The binder covers a face of an endoglucanase from Acetivibrio cellulolyticus, a surface formed by several strands, their neighbouring loops and a short helical turn.

The target sequence is: MQTGFNLSIDTVEGNPGSSVVVPVKLSGISKNGISTADFTVTYDATKLEYISGDAGSIVTNPGVNFGINKESDGKLKVLFLDYTMSTGYISTDGVFANLNFNIKSSAAIGSKAEVSISGTPTFGDSTLTPVVAKVTNGAVNLE

The starting design, a 71-residue minibinder, is: DEEAEKIFELMSRKVSIIVSDSEFTELLEELFEEVEEEAADDGDSEEEFPEAFARKVKDLLLEKMAAEDEQ

Predicted starting complex, target first:
Amino acid sequence: MQTGFNLSIDTVEGNPGSSVVVPVKLSGISKNGISTADFTVTYDATKLEYISGDAGSIVTNPGVNFGINKESDGKLKVLFLDYTMSTGYISTDGVFANLNFNIKSSAAIGSKAEVSISGTPTFGDSTLTPVVAKVTNGAVNLE
Amino acid sequence: DEEAEKIFELMSRKVSIIVSDSEFTELLEELFEEVEEEAADDGDSEEEFPEAFARKVKDLLLEKMAAEDEQ
């Protein structure tokens, strides 16, 4: 039984003044895979400073196919575009992106910095058919 | 050539899933010509045409998306 396609952001723990990695994951990928992805991540910029984002292990040919740009403090645009029809699509569930943040030293212990999908993510499979994602948002719990 | 045009068409269709902006088609055509010209001028190019085009399309899309949302 297929449970559907999911886009999820992990909840992780970190200390003010240190850095943290927040994984972004795909699951329930069909046999047709994922050949396009476009979504926006928002994060609590009062607590987190964005460093960089890396393609996850499931992303094929990431130097060509994958990119993340910081649009503004607290807002990241994430893009995957496979230029092939047969070999470049994502076919394995797992980590799609790793978001690297510094946790501001001024952030309060015991608080939470949300990391969320903004708006409706756009995904397409290898047949150029849209795929609807169920979204699970994440956070950094400050400890 | 025929293979290059097929790659352009496939990329255009994939981009249309993300962006429904008719002006973007013109930008893709200009980008396609730019990459072809660069490949012809650099006899020891390290990147093949399909990948060079795809990388530039990805970069252009990220720029366009960021510019649209800055307001």

All structures and shifts in binding here come from computation, and none has been checked by measurement. Each variant makes replacements in the working design, the best binder so far, and is compared with it.

What do lysine 58 to alanine and leucine 61 to aspartate, both in helix 3, do to affinity? They lower it, by prediction. Neither the start nor the variant can be placed reliably on the target, so contacts offer no explanation. The start remains the working design.

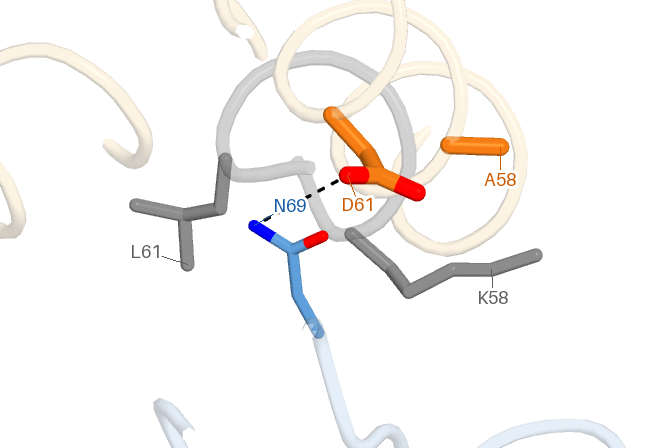
Lysine 58 to alanine and leucine 61 to aspartate near target Asn69, with the old binder overlaid on the new pose, old side chains gray, new ones orange and target residues blue. Only one of the repeated predictions is pictured each time, with dashes for its possible hydrogen bonds; some don't hold up in repeat predictions, and the text doesn't count them.

Which way do leucine 62 to phenylalanine and methionine 65 to leucine shift affinity? Upward; it likely rises. A credible pose emerges, with the binder's Phe62 lying against target Gly67, Ile68, Asn69, Lys77 and Leu79, and its Leu65 meeting target Lys77 and Leu79. A flat ring plausibly suits the strand surface that glycine leaves open, though the credit is shared. Both replacements are kept.

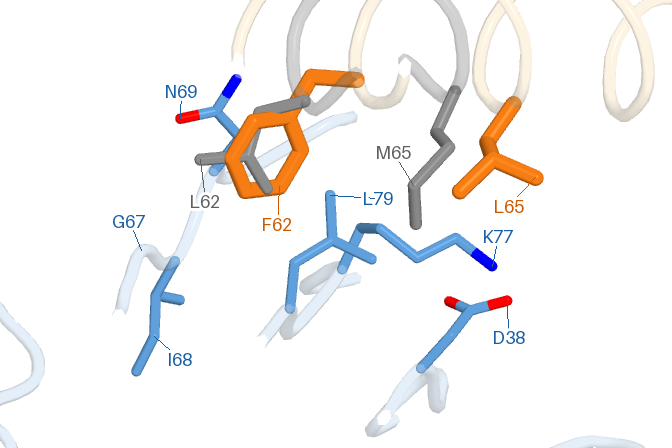
Leucine 62 to phenylalanine and methionine 65 to leucine, with target Gly67, Asn69, Lys77 and Leu79.

Lysine 14 to serine with leucine 61 to glutamate: good idea or bad? Bad; predicted binding drops sharply, and the pose becomes uncertain. In the working design, Lys14 of helix 1 forms a salt bridge and a backbone hydrogen bond with target Asp82, while Leu61 rests on target Leu79 and Leu81. Serine cannot replace that charge, and glutamate would put a charge against nonpolar side chains.

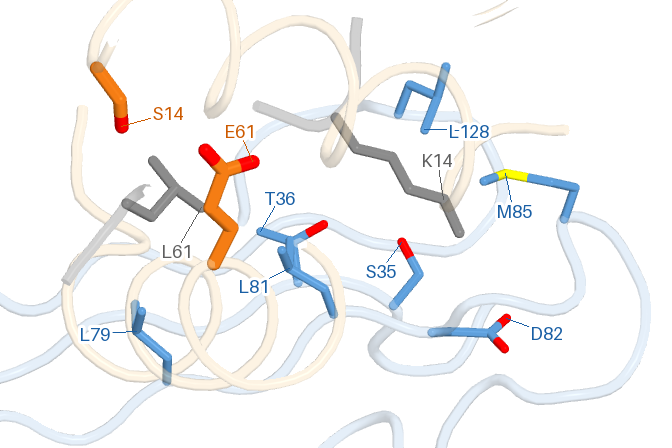
Lysine 14 to serine and leucine 61 to glutamate, overlaid on the earlier pose near target Leu79, Leu81 and Asp82.

How would you characterise arginine 13 to tyrosine with leucine 61 to alanine? Very unfavourable: modelled binding suffers, with no dependable pose. The binder's Arg13 leans on target Leu128 before the change. Alanine at 61 adds no charge but probably falls short of the target's leucines, although the tyrosine may also contribute.

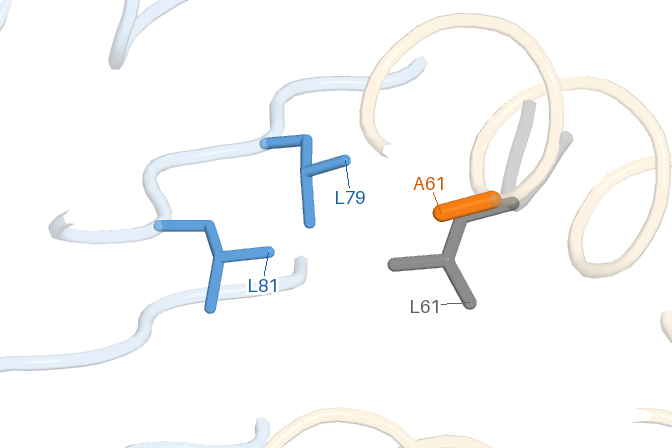
Leucine 61 to alanine, with target Leu79 and Leu81.

Do isoleucine 18 to lysine and leucine 61 to valine impair binding? Yes, severely, in the prediction, and the binder no longer settles in place. Its Ile18 normally sits against target Thr36 and Asp38. Lysine might seem a natural partner for that aspartate, but any attraction appears insufficient when a compact nonpolar group is lost and position 61 is shortened too.

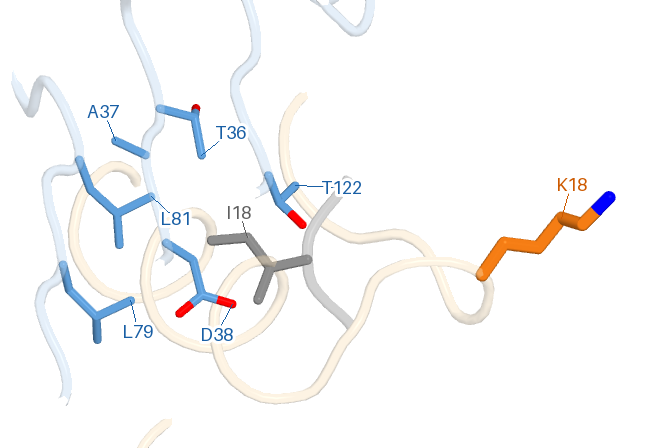
Isoleucine 18 to lysine, overlaid on the earlier pose near target Thr36 and Asp38.

Would ordering glutamate 51 to valine with phenylalanine 62 to tyrosine give you a better binder? No, a worse one is expected. The binder's Val51 touches target Val64 and Tyr83 but gives up glutamate's hydrogen bond to Tyr83, while its Tyr62 hydrogen-bonds to the backbone of target Gly67 and Ile68. Elsewhere, binder Lys14 trades its bonds with target Asp82 for one to Ser35, and binder Leu65 leaves target Leu79. The new bonds seem not to repay these losses.

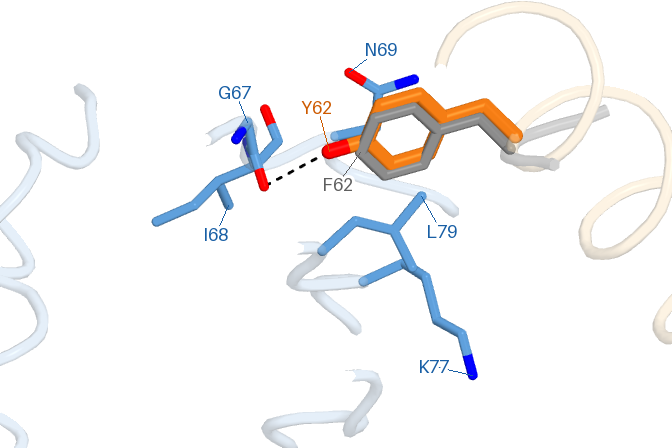
Phenylalanine 62 to tyrosine, with target Gly67, Ile68 and Asn69.

What do methionine 11 to asparagine and glutamate 51 to isoleucine do to affinity? They lower the predicted affinity greatly, leaving the pose in doubt. Isoleucine cannot hydrogen-bond to target Tyr83 as glutamate does. The binder's Met11 has no lasting target contact in the working design, so asparagine, a poor helix former, may act by unsettling helix 1.

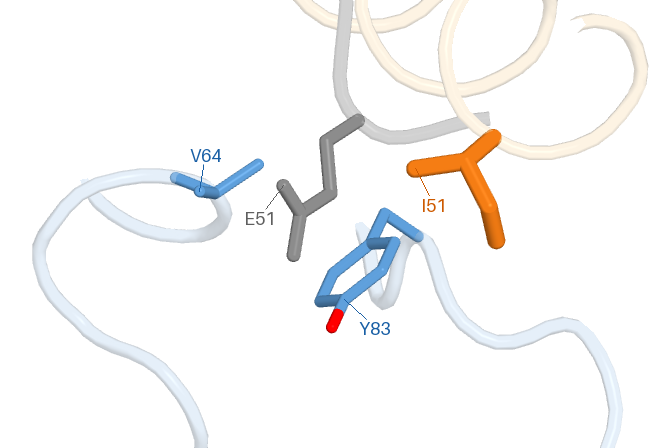
Glutamate 51 to isoleucine, overlaid on the earlier pose near target Val64 and Tyr83.

In which direction do glutamate 51 to lysine and arginine 55 to lysine move affinity? Upward; it likely rises a great deal. The binder's Lys51 lacks the hydrogen bond to target Tyr83 but lies along both Tyr83 and Val64, and its Lys55 reaches Val64 where arginine had no steady partner. Binder Lys58 gains a hydrogen bond to the Val64 backbone and contact with target Leu81, and binder Leu10 meets target Leu128. The pair may seat the helices better, and it enters the working design.

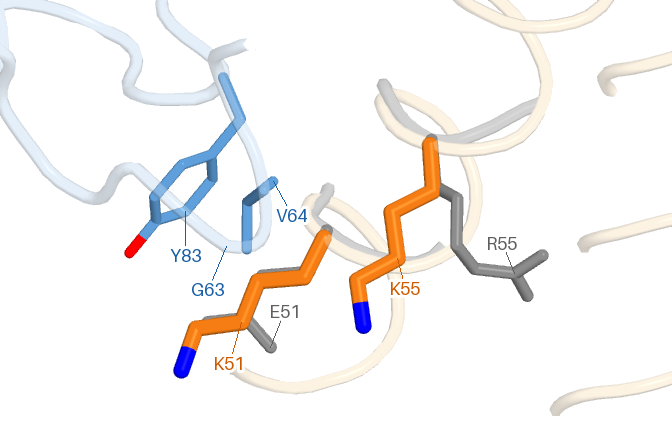
Glutamate 51 to lysine and arginine 55 to lysine, with target Val64 and Tyr83.

Phenylalanine 62 to tryptophan with leucine 65 to glutamate: good idea or bad? Bad; computed binding falls steeply and no clear pose survives. Tryptophan may be too bulky for the phenylalanine's place by target Gly67. Glutamate could pair with target Lys77, but it removes the leucine that covers both that residue and Leu79.

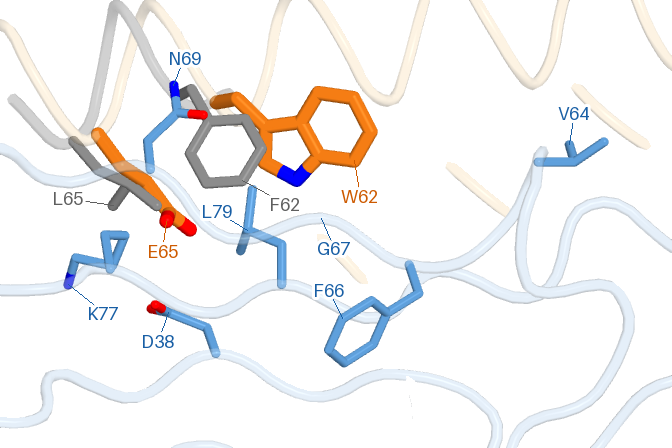
Phenylalanine 62 to tryptophan and leucine 65 to glutamate, overlaid on the earlier pose near target Gly67, Lys77 and Leu79.

What is the effect of lysine 58 to valine with phenylalanine 62 to valine? Strongly unfavourable, by prediction, with the placement unresolved. Besides bonding to the target's Val64 backbone, the binder's Lys58 stretches over target Asn65, Phe66 and Leu81. Valine has neither that reach nor the breadth of the ring at 62, so both replacements probably leave gaps.

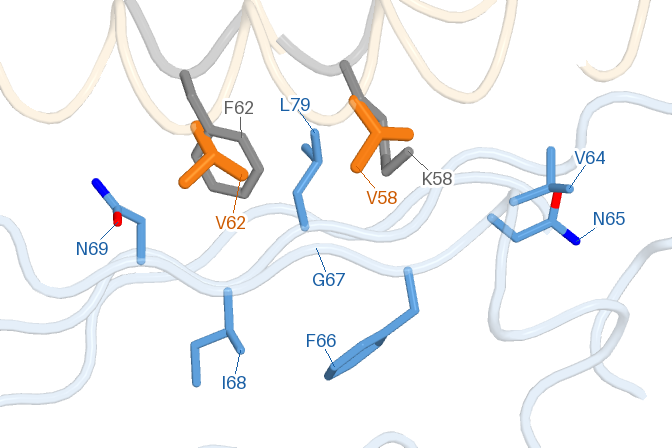
Lysine 58 to valine and phenylalanine 62 to valine, with target Val64, Phe66, Gly67 and Leu79.

Do lysine 51 to arginine and valine 57 to alanine weaken binding? Yes, modelled binding is badly impaired, and the pose is unreliable. Arginine keeps the charge but brings a broader tip to target Val64 and Tyr83, while alanine trims a side chain that touches target Leu81. Either could be responsible.

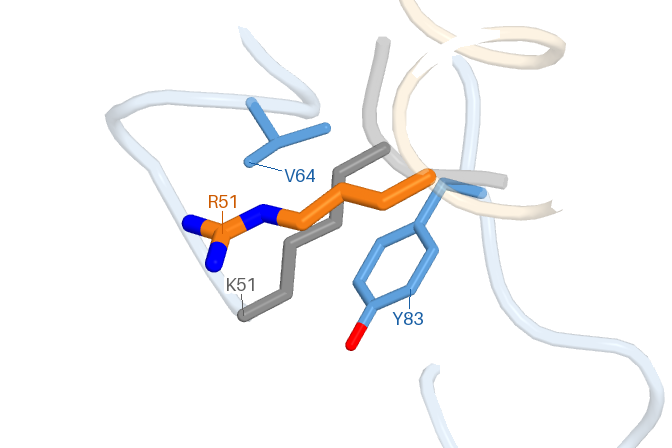
Lysine 51 to arginine, overlaid on the earlier pose near target Val64 and Tyr83.

Would leucine 10 to isoleucine with proline 50 to alanine give you a better binder? Yes, a better one is predicted. The binder's Ile10 keeps target Met85 but lets go of Leu128. Its Ala50 only grazes target Tyr83, which proline rested against, and its Glu47 now lies against that ring. Removing proline may let helix 3 form more regularly, though neither replacement is tested alone. Both are carried forward.

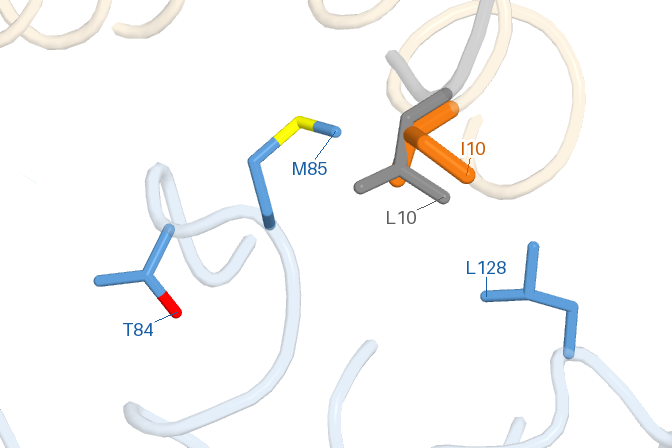
Leucine 10 to isoleucine, with target Met85 and Leu128.

What do aspartate 1 to serine and glutamate 46 to leucine do to affinity? They leave it about unchanged in the model. Neither the binder's N-terminal residue nor this helix 3 position holds a target contact before or after, which probably explains the indifference. The working design stays as it is.

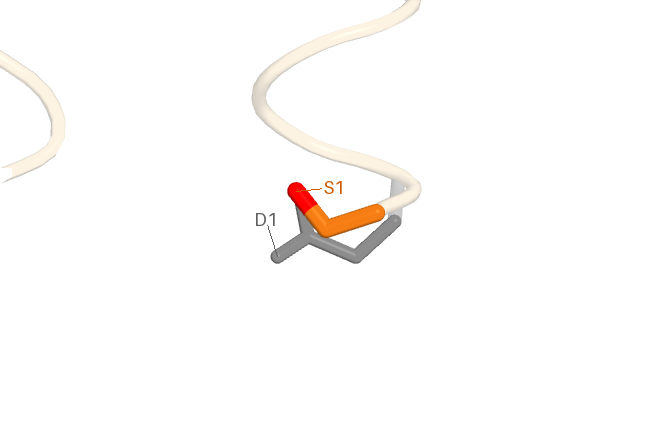
Aspartate 1 to serine, with no target residue near enough to draw.

Which way do isoleucine 17 to threonine and lysine 51 to phenylalanine push affinity? Downward; it likely drops a long way, and no convincing pose remains. The binder's Ile17 covers target Gly124 and Leu128, a patch that smaller, more polar threonine may fill poorly. A rigid ring at 51 may also fail to follow lysine's path along target Val64 and Tyr83.

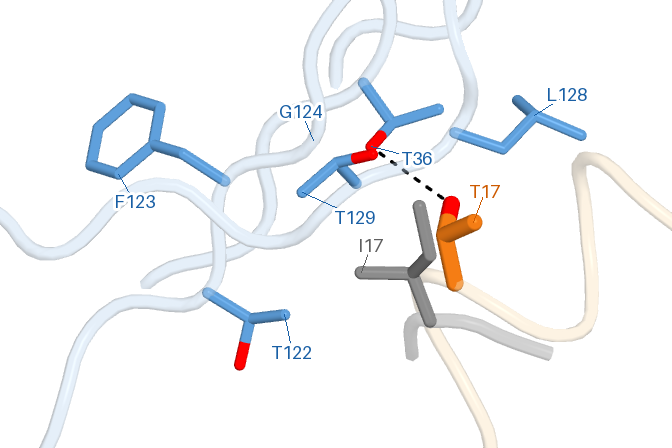
Isoleucine 17 to threonine, with target Gly124 and Leu128.

Methionine 11 to phenylalanine with lysine 51 to methionine: good idea or bad? Bad; predicted binding drops. The binder's Met11 by now touches target Leu81, and phenylalanine keeps this and adds Tyr83. Binder Met51 retains lysine's partners, and binder Lys14 gains target Leu81. The contacts do not explain the decline, though crowding or the lost charge might.

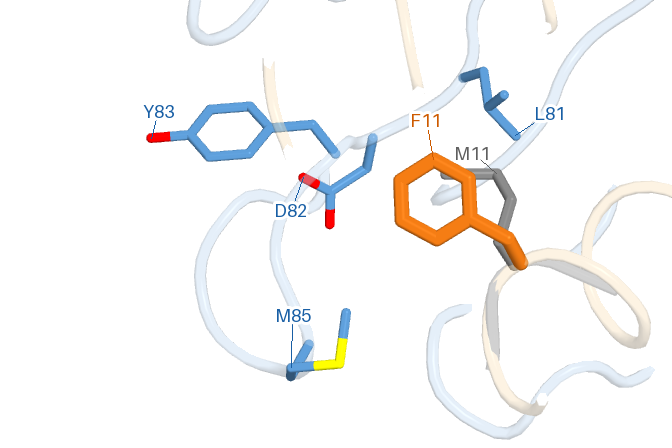
Methionine 11 to phenylalanine, with target Leu81 and Tyr83.

How would you describe isoleucine 17 to glycine with isoleucine 18 to histidine? Highly unfavourable for computed binding, with no trustworthy pose. Glycine removes the side chain covering target Gly124 and Leu128 and may loosen the helix, while histidine brings a polar ring to target Thr36 and Asp38.

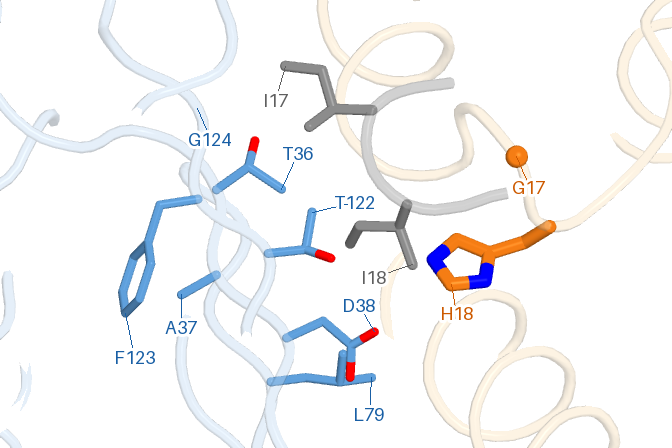
Isoleucine 17 to glycine and isoleucine 18 to histidine, overlaid on the earlier pose near target Thr36, Asp38 and Gly124.

Do isoleucine 18 to alanine and aspartate 69 to tyrosine impair binding? Yes, heavily, as modelled, and the binder's position becomes unclear. Its Asp69 only brushes target Lys75 and Lys77, so lost cover over target Thr36 and Asp38 is the likelier cause, although removing a negative charge near lysines could matter.

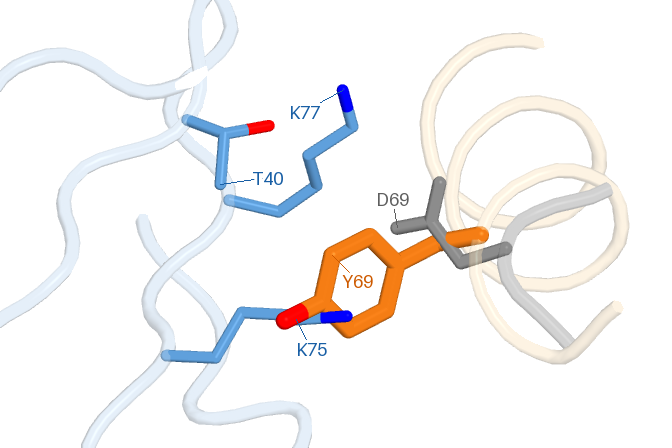
Aspartate 69 to tyrosine, overlaid on the earlier pose near target Lys75 and Lys77.

Would ordering isoleucine 17 to asparagine with alanine 66 to tyrosine get you a better binder? No, the prediction is a worse one. The binder's Tyr66 rests on target Glu71, which alanine only skimmed, and on Lys77, and its Asp69 gains a salt bridge to that lysine. But binder Asn17 makes only glancing contact around target Gly124 and Leu128, binder Ile18 loses target Thr36, and binder Leu65 loses Lys77. The lost packing appears to outweigh the gains.

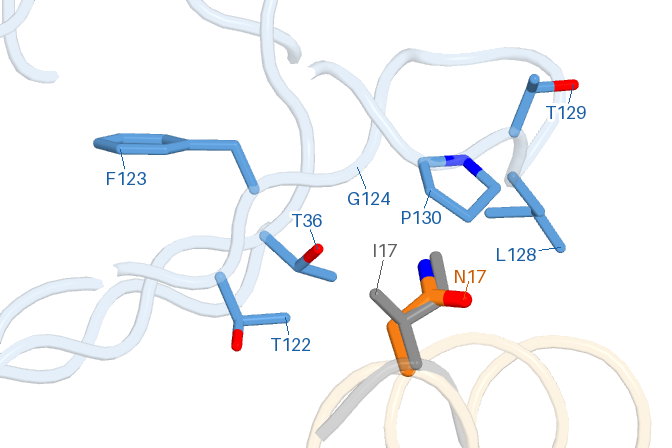
Isoleucine 17 to asparagine, with target Thr36, Gly124 and Leu128.

The best design overall has a confidently modelled interface and is predicted to bind far better than the start. It carries Ile10, Ala50, Lys51, Lys55, Phe62 and Leu65: DEEAEKIFEIMSRKVSIIVSDSEFTELLEELFEEVEEEAADDGDSEEEFAKAFAKKVKDLLFEKLAAEDEQ

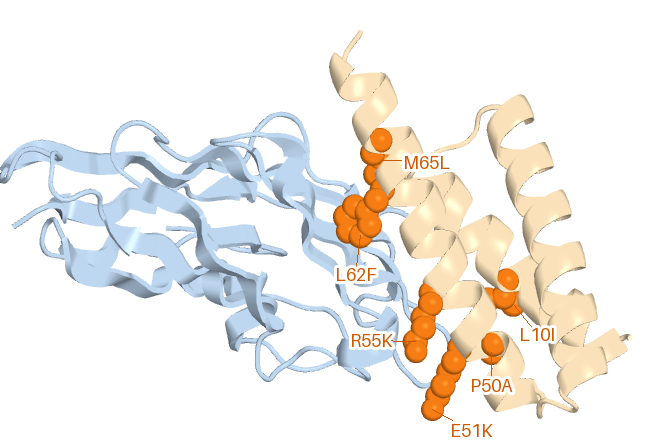
The final complex, with the target pale blue, the binder pale orange and side chains that differ from the start as orange spheres.

Because replacements come in pairs, preferences at single positions remain inferences. On helix 3, the predictions favor nonpolar Val57, Leu61 and Leu65 over the target's Leu79 and Leu81, with Phe62 against the strand at target Gly67. They also favor long, flexible lysines at binder positions 51, 55 and 58 around target Val64, with binder Glu47, Lys51 and Ala54 against target Tyr83 and alanine rather than proline at 50.

On helix 1, they favor Lys14 to pair with target Asp82, isoleucines at 17 and 18 to cover target Gly124, Leu128, Thr36 and Asp38, and nonpolar Ile7, Ile10 and Met11 by target Met85 and Leu81. They weigh against shrinking the nonpolar anchors or making them polar, against swapping Phe62 for another ring, and against adding contacts at the expense of those already in place.